Engineer: The target is a response regulator receiver domain-containing protein from Bacteroidota, with this sequence: MKKVLLIEDDAPLCLLLEKILKNTCEIFIINDGMEAWSWLTDGNTPDLIISDLKLPNLDGIELLENLSNSGLFTNIPVIVLSGYEDGSKRRRCLELGAFTYLLKPFDPQSLVTEVDRALAFRKENLLVN

The starting minibinder is: MNEQKREAVNLYLEALYYKMLSDGFSKEEAEEIIEKLKKSKTFEELEDTLDEILEEYDFSEGVLFYFKQIKALIERLKQ

Folding the sequences together gives this model.
């Protein structure tokens, strides 16, 4: 079963996301951007990252910057969840290599669709070479 | 409101339930509020019930954020 790192500090939203994705993937939850970065740099490799932009200690854009500057994470898709309406943050996330950007509130079916697309994208990229 | 849209709303209502508990609502109060919302058969009824509940209770900013998200979800699903 595919493994997803969920980076989100709101416990009710974590429960919501676990319920939406329970039949799609295994979810590992980290509530802090810096802890998530440390987990990744400790050699843990998820098949997909789902990250909120608003996180304590290292926000989601800073996390994306770190991921884009490292060669070790280039094949891991990132889905960004955001409550921000600002199109400049969306453009910035996509420029940094985010697979997609979803505004909260998201339709649960749309989230499952994007997760399936991201996992298919990763599988294709691992097979291309 | 079709079954798929009802399921989406119910998932958000469950998150609202747990948020109310974390903010100090009793199980009984939170269950009452959620059951009242679940009785709505149309998006219009759900919106009206949300407004009624918001006038009746003094919610924290965290709970109010979930009410705002549910209202925005309803607008998105009304298509």
């Amino acid at each position: 079963m595919k493994k997803v790192l969920l980076i989100e500090d709101d416990a009710p939203l974590c429960l919501l996301l676990e319920k939406i994705l329970k039949n799609t993937c295994e979810i590992f939850i980290i509530n802090d951007g810096m802890e998530a970065w440390s987990w990744l740099t400790d050699g843990n490799t998820p098949d997909l990252i789902i990250s909120d932009l608003k996180l304590p200690n290292l926000d989601g854009i800073e996390l994306l910057e770190n991921l884009s500057n490292s060669g070790l994470f280039t094949n891991i898709p990132v889905i960004v969840l955001s409550g921000y309406e600002d199109g400049s943050k969306r453009r910035r996330c996509l420029e940094l290599g985010a697979f997609t950007y979803l505004l909260k509130p998201f339709d649960p079916q749309s989230l499952v669709t994007e997760v399936d697309r991201a996992l298919a994208f990763r599988k294709e990229n691992l097979l291309v070479n | 409101m079709n079954e798929q849209k009802r399921e989406a709303v119910n998932l958000y209502l469950e998150a609202l339930y747990y948020k109310m508990l974390s903010d100090g609502f009793s199980k009984e109060e939170a269950e009452e509020i959620i059951e009242k919302l679940k009785k709505s058969k149309t998006f219009e009824e759900l919106e009206d019930t949300l407004d009624e509940i918001l006038e009746e209770y003094d919610f924290s900013e965290g709970v109010l954020f979930y009410f705002k998200q549910i209202k925005a979800l309803i607008e998105r699903l009304k298509q």

Analyst: All structures and outcomes here come from computation rather than experiment.

Engineer: What does Q4->S do in the binder's first helix?

Analyst: The predicted effect is neutral. Glutamine only grazes the target's Q109, and the shorter serine does likewise, so little seems to depend on its length. The starting design stays.

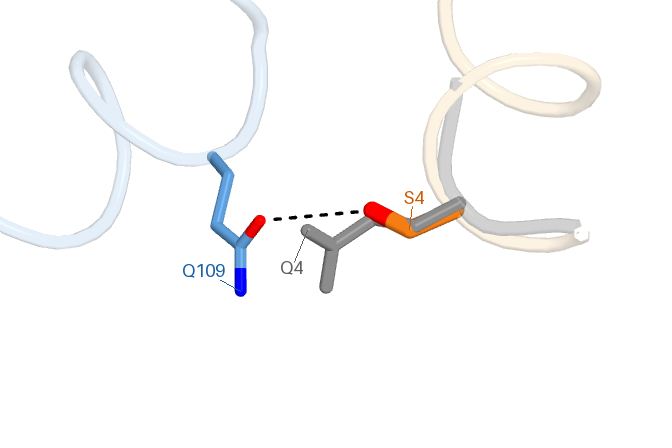
Q4->S beside the target's Q109, with the old side chain gray, the new one orange and target residues blue. Only one of the repeated predictions is pictured each time, with dashes for its possible hydrogen bonds; the discussion ignores those that don't recur across predictions.

Engineer: And Y12->I, further along that helix?

Analyst: That is a predicted loss, so tyrosine stays. It lies against the target's L16, P105 and P108 and hydrogen-bonds to the backbone of F106. Isoleucine is shorter and its side chain cannot donate that bond, which may explain why this variant has no reliable placement.

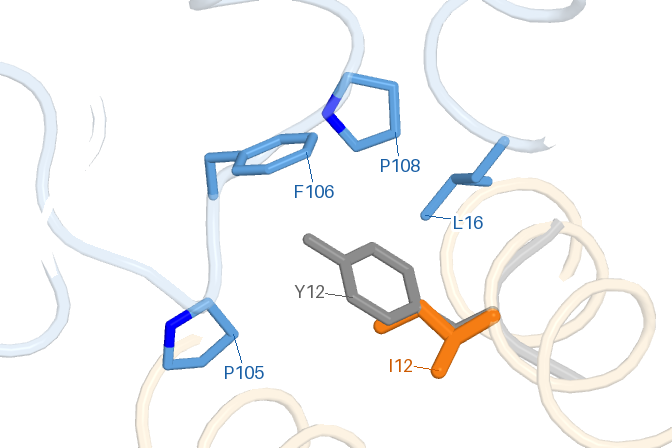
Y12->I with the target's L16, P105, F106 and P108.

Engineer: How about A8->L, one turn earlier?

Analyst: It is expected to be a weaker binder and is dropped. Alanine rests against the target's P108, whereas the leucine variant's position is uncertain. There may be room for only a small side chain.

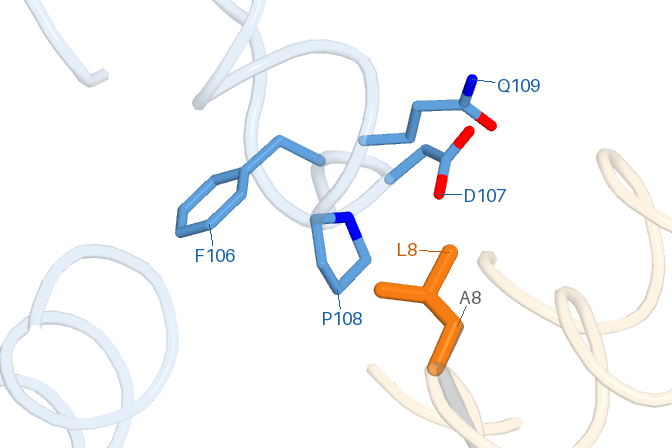
A8->L, laid onto the earlier design's pose, with the target's F106, D107, P108 and Q109.

Engineer: What happens with E14->D, also in the first helix?

Analyst: Predicted binding is about the same. Glutamate both leans against the target's K19 and forms a salt bridge with it. Aspartate keeps only the bridge, suggesting that charge matters more than length. Glutamate remains.

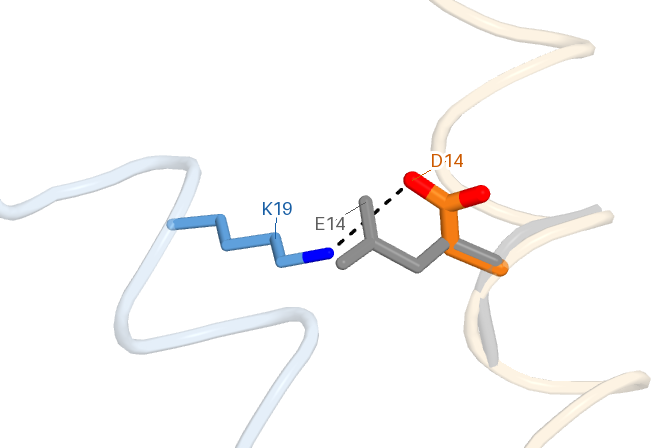
E14->D with the target's K19.

Engineer: And Q4->M?

Analyst: No real change is predicted, so it is not adopted. Methionine gives up glutamine's faint contact with the target's Q109, apparently at no cost.

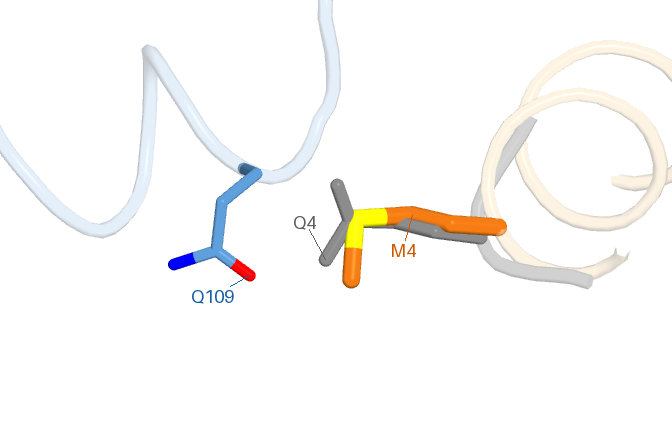
Q4->M near the target's Q109.

Engineer: What about E14->W + Y66->L, in the first and fourth helices?

Analyst: The predicted effect is negative, and neither is kept. Tryptophan cannot form E14's salt bridge with the target's K19. Y66 nestles against the target's D10 and P12 and hydrogen-bonds to D10 and the backbone of L13, bonds that leucine cannot supply. The variant has no dependable pose, and either mutation could be responsible.

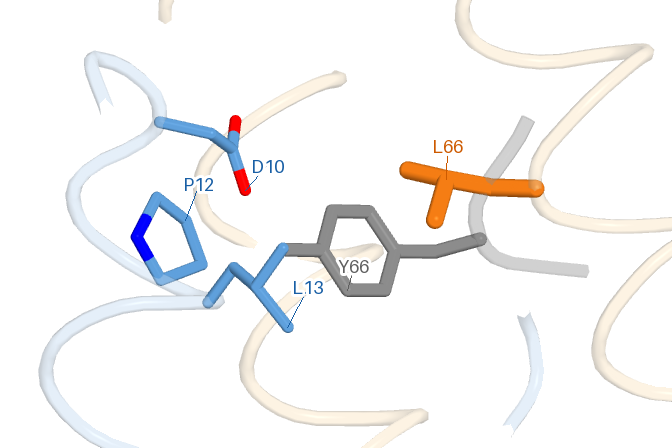
Y66->L with the target's D10, P12 and L13.

Engineer: And Y66->N alone?

Analyst: That is predicted to diminish binding, so the starting design remains the best design so far. The binder's placement becomes uncertain. Asparagine can hydrogen-bond, but probably lacks the reach to meet the target's D10 and L13 and the ring to cover P12.

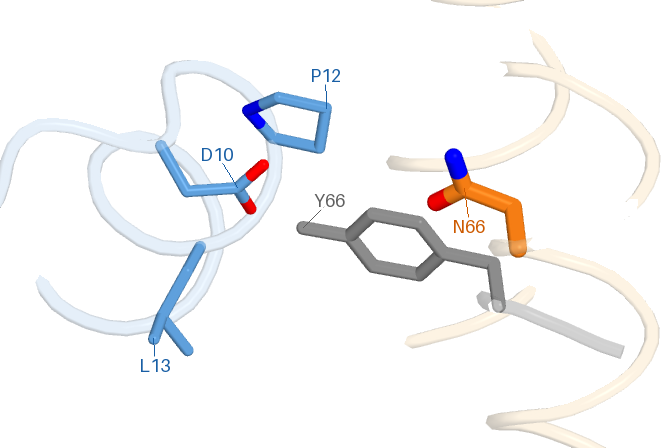
Y66->N with the target's D10, P12 and L13.

Engineer: What does Q69->M do, one turn along the fourth helix?

Analyst: It gives a predicted gain and becomes the best design so far. Glutamine only brushes the target's K104 and P105, while methionine settles against P105. A flexible, nonpolar side chain probably suits the proline's hydrocarbon ring better than an amide does.

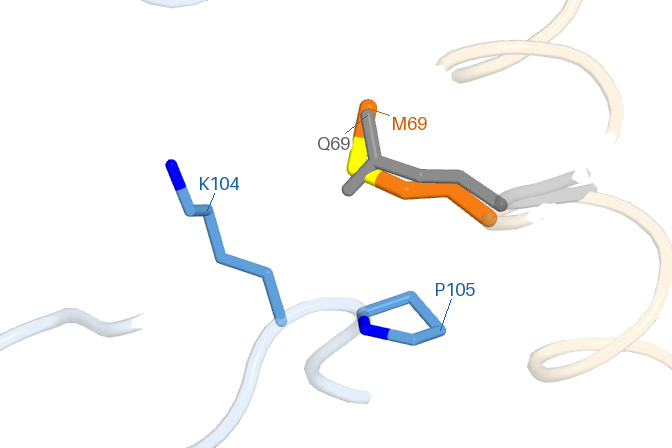
Q69->M with the target's K104 and P105.

Engineer: With M69 in place, how does Y66->T + L73->F fare?

Analyst: The predicted loss is large, and both are discarded. Threonine is probably too short for Y66's hydrogen bonds to the target's D10 and L13. L73 lightly touches the target's P105 and F106, where phenylalanine adds bulk. With both changed and no trustworthy pose, their effects cannot be separated.

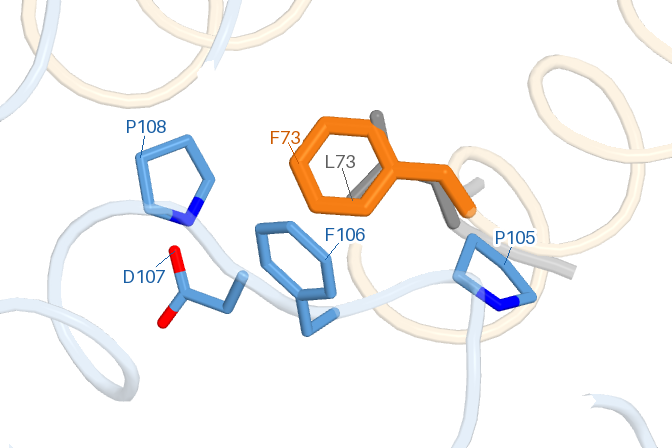
L73->F with the target's P105, F106, D107 and P108.

Engineer: And E14->P + A15->L in the first helix?

Analyst: This is expected to be a much weaker binder, so it is set aside. It has no well-defined placement. Proline removes the salt bridge to the target's K19 and tends to disrupt helices, while leucine may crowd the target's P12, where alanine fits closely. Either or both could matter.

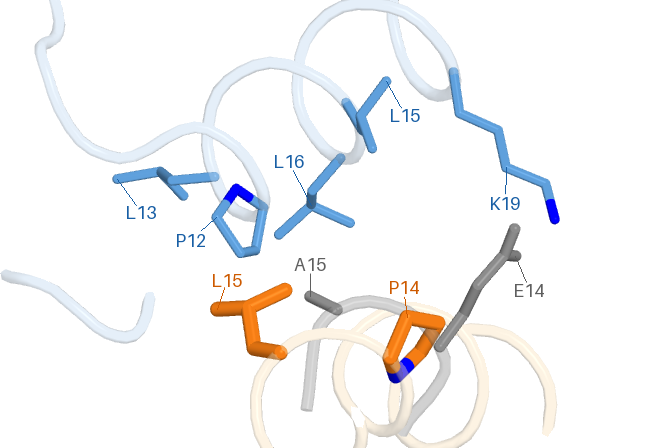
E14->P + A15->L with the target's P12, L13, L15, L16 and K19.

Engineer: What about Y12->L?

Analyst: The predicted effect is negative, and tyrosine is retained. Leucine still meets the target's L16 and touches P108, but loses tyrosine's contact with P105 and its hydrogen bond to the F106 backbone. Nonpolar contact alone seems insufficient here.

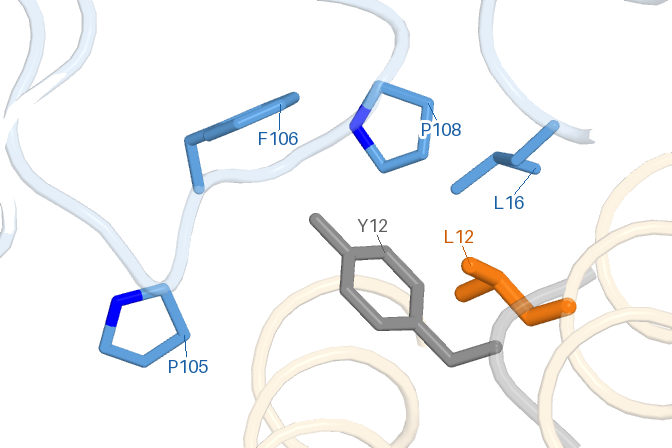
Y12->L with the target's L16, P105, F106 and P108.

Engineer: How does Q4->M do now that the binder carries M69?

Analyst: Again the prediction is essentially unchanged. The slight touch on the target's Q109 disappears and nothing lasting replaces it. Glutamine stays.

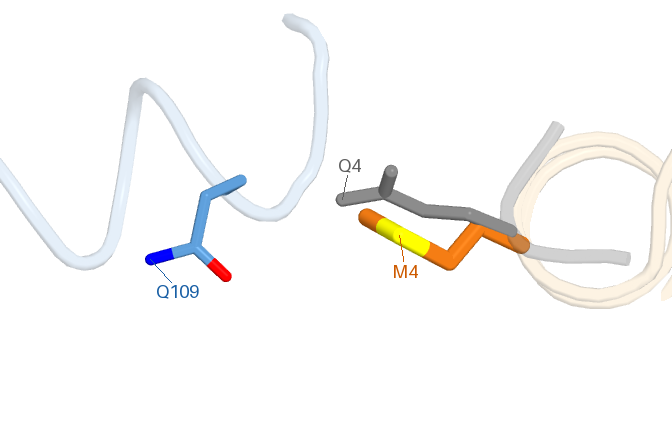
Q4->M in the M69 design, near the target's Q109.

Engineer: And Y12->W?

Analyst: It is expected to bind about as well, so the best design so far stands. Tryptophan preserves the contacts with the target's L16 and P105 and the hydrogen bond to the F106 backbone, and also lies against F106. Elsewhere, the binder's R76 gains packing against P105, while its E14 loses packing against the target's K19. An aromatic ring with a hydrogen-bond donor appears to be what tyrosine and tryptophan both offer.

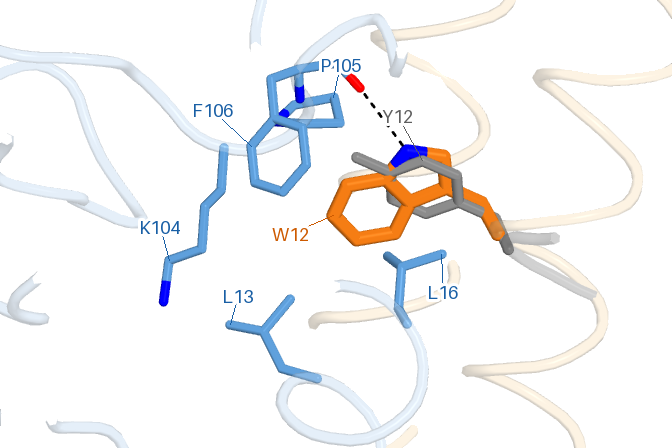
Y12->W with the target's L13, L16, K104, P105 and F106.

Engineer: What does S22->E do, late in the first helix?

Analyst: It is predicted to boost binding and joins M69 in the best design so far. Serine makes no lasting contact, whereas the longer glutamate reaches the target's P12. It also brings its negative charge near the target's D10, which would normally be unfavorable. The added packing may outweigh that, but the contacts do not fully explain the result.

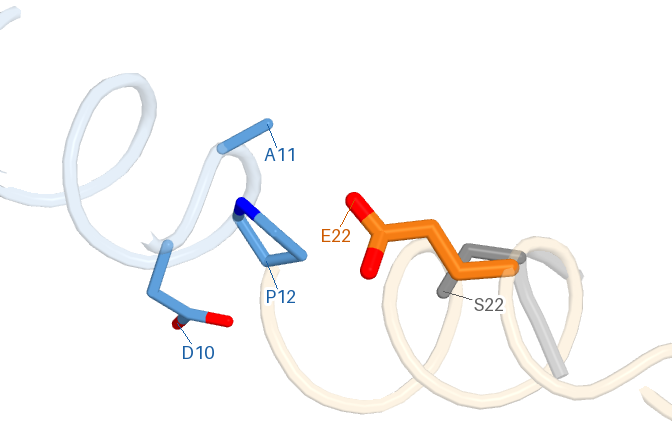
S22->E with the target's D10, A11 and P12.

Engineer: How about Y12->R + Y18->F in the same helix?

Analyst: The predicted effect is strongly negative, and neither is carried forward. Arginine replaces the ring against the target's L16 and P105 with a charged chain. Y18 lies against the target's P12 and L15, and phenylalanine keeps its ring but loses the hydroxyl. The pose is unreliable. Earlier variants make position 12 the likelier cause, though this pair cannot establish that.

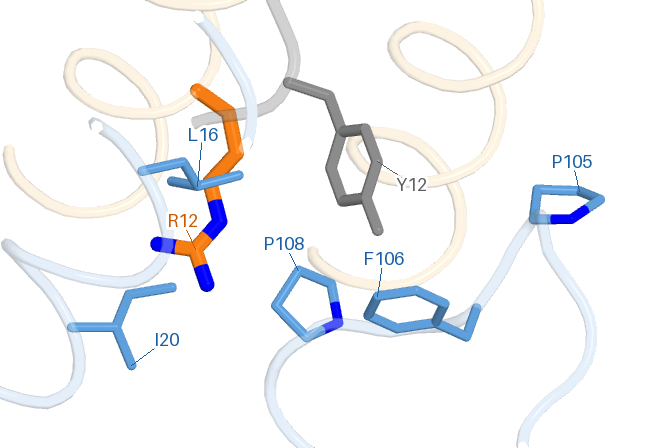
Y12->R with the target's L16, I20, P105, F106 and P108.

Engineer: And S60->P + R76->I, in a loop and the fourth helix?

Analyst: Together they give a predicted gain, and both are kept. Neither residue at position 60 makes sustained contact with the target, though proline may stiffen the loop. Isoleucine gives up arginine's hydrogen bond to the target's P105 backbone but stays against that proline, plausibly as a better nonpolar partner. The binder's Y12 also regains contact with the target's P108. Neither mutation can be credited alone.

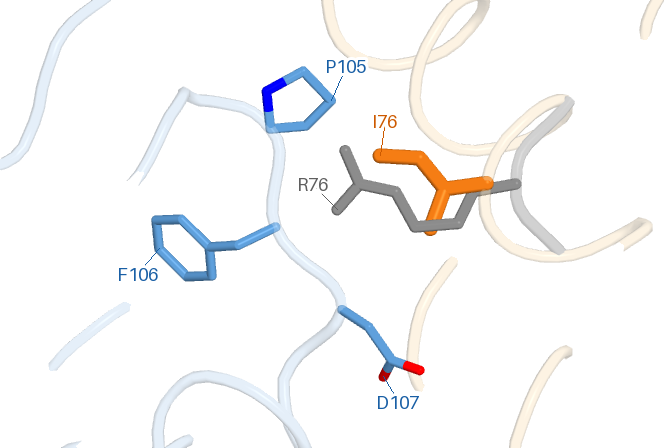
R76->I with the target's P105, F106 and D107.

Engineer: Which design is best overall?

Analyst: The one carrying Q69->M + S22->E + S60->P + R76->I. It is expected to be a much stronger binder than the start, and its interface is modelled with confidence: MNEQKREAVNLYLEALYYKMLEDGFSKEEAEEIIEKLKKSKTFEELEDTLDEILEEYDFPEGVLFYFKMIKALIEILKQ

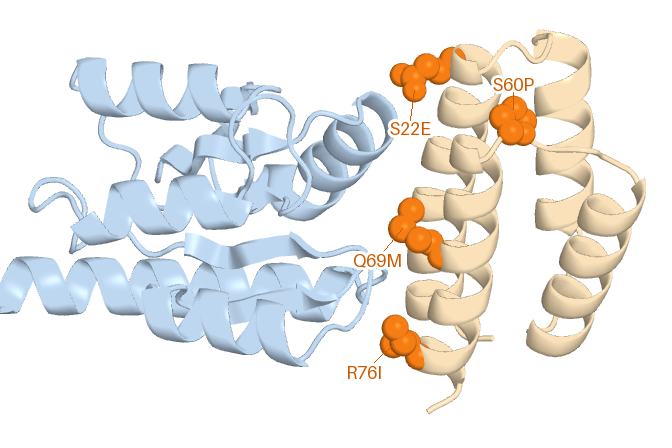
The whole final complex, with the target pale blue, the binder pale orange and side chains that differ from the start as orange spheres.

Engineer: What does this target want from a binder?

Analyst: The predictions favor two helices covering a largely nonpolar surface, anchored by aromatic residues that also form hydrogen bonds. Binder position 12 suits tyrosine or tryptophan, lying against the target's L16 and P105 and bonding to the F106 backbone. Position 66 favors tyrosine, which reaches the target's D10 and L13 backbone. Nonpolar residues surround the target's P105: the binder's M69, with the most direct support, plus A72, L73 and I76.

Along the binder's first helix, L11 meets the target's L16, K19 and P108, and Y18 covers P12 and L15. An acid at binder position 14 pairs with the target's K19, while the binder's own K19 pairs with the target's D10. Glutamate is favored over serine at position 22, beside the target's P12, and position 4 appears tolerant.

The predictions argue against smaller or non-aromatic replacements at binder positions 12 and 66 and against bulk at position 8. Enlarging A15 or putting proline at position 14 also looks risky, though those mutations appear only together.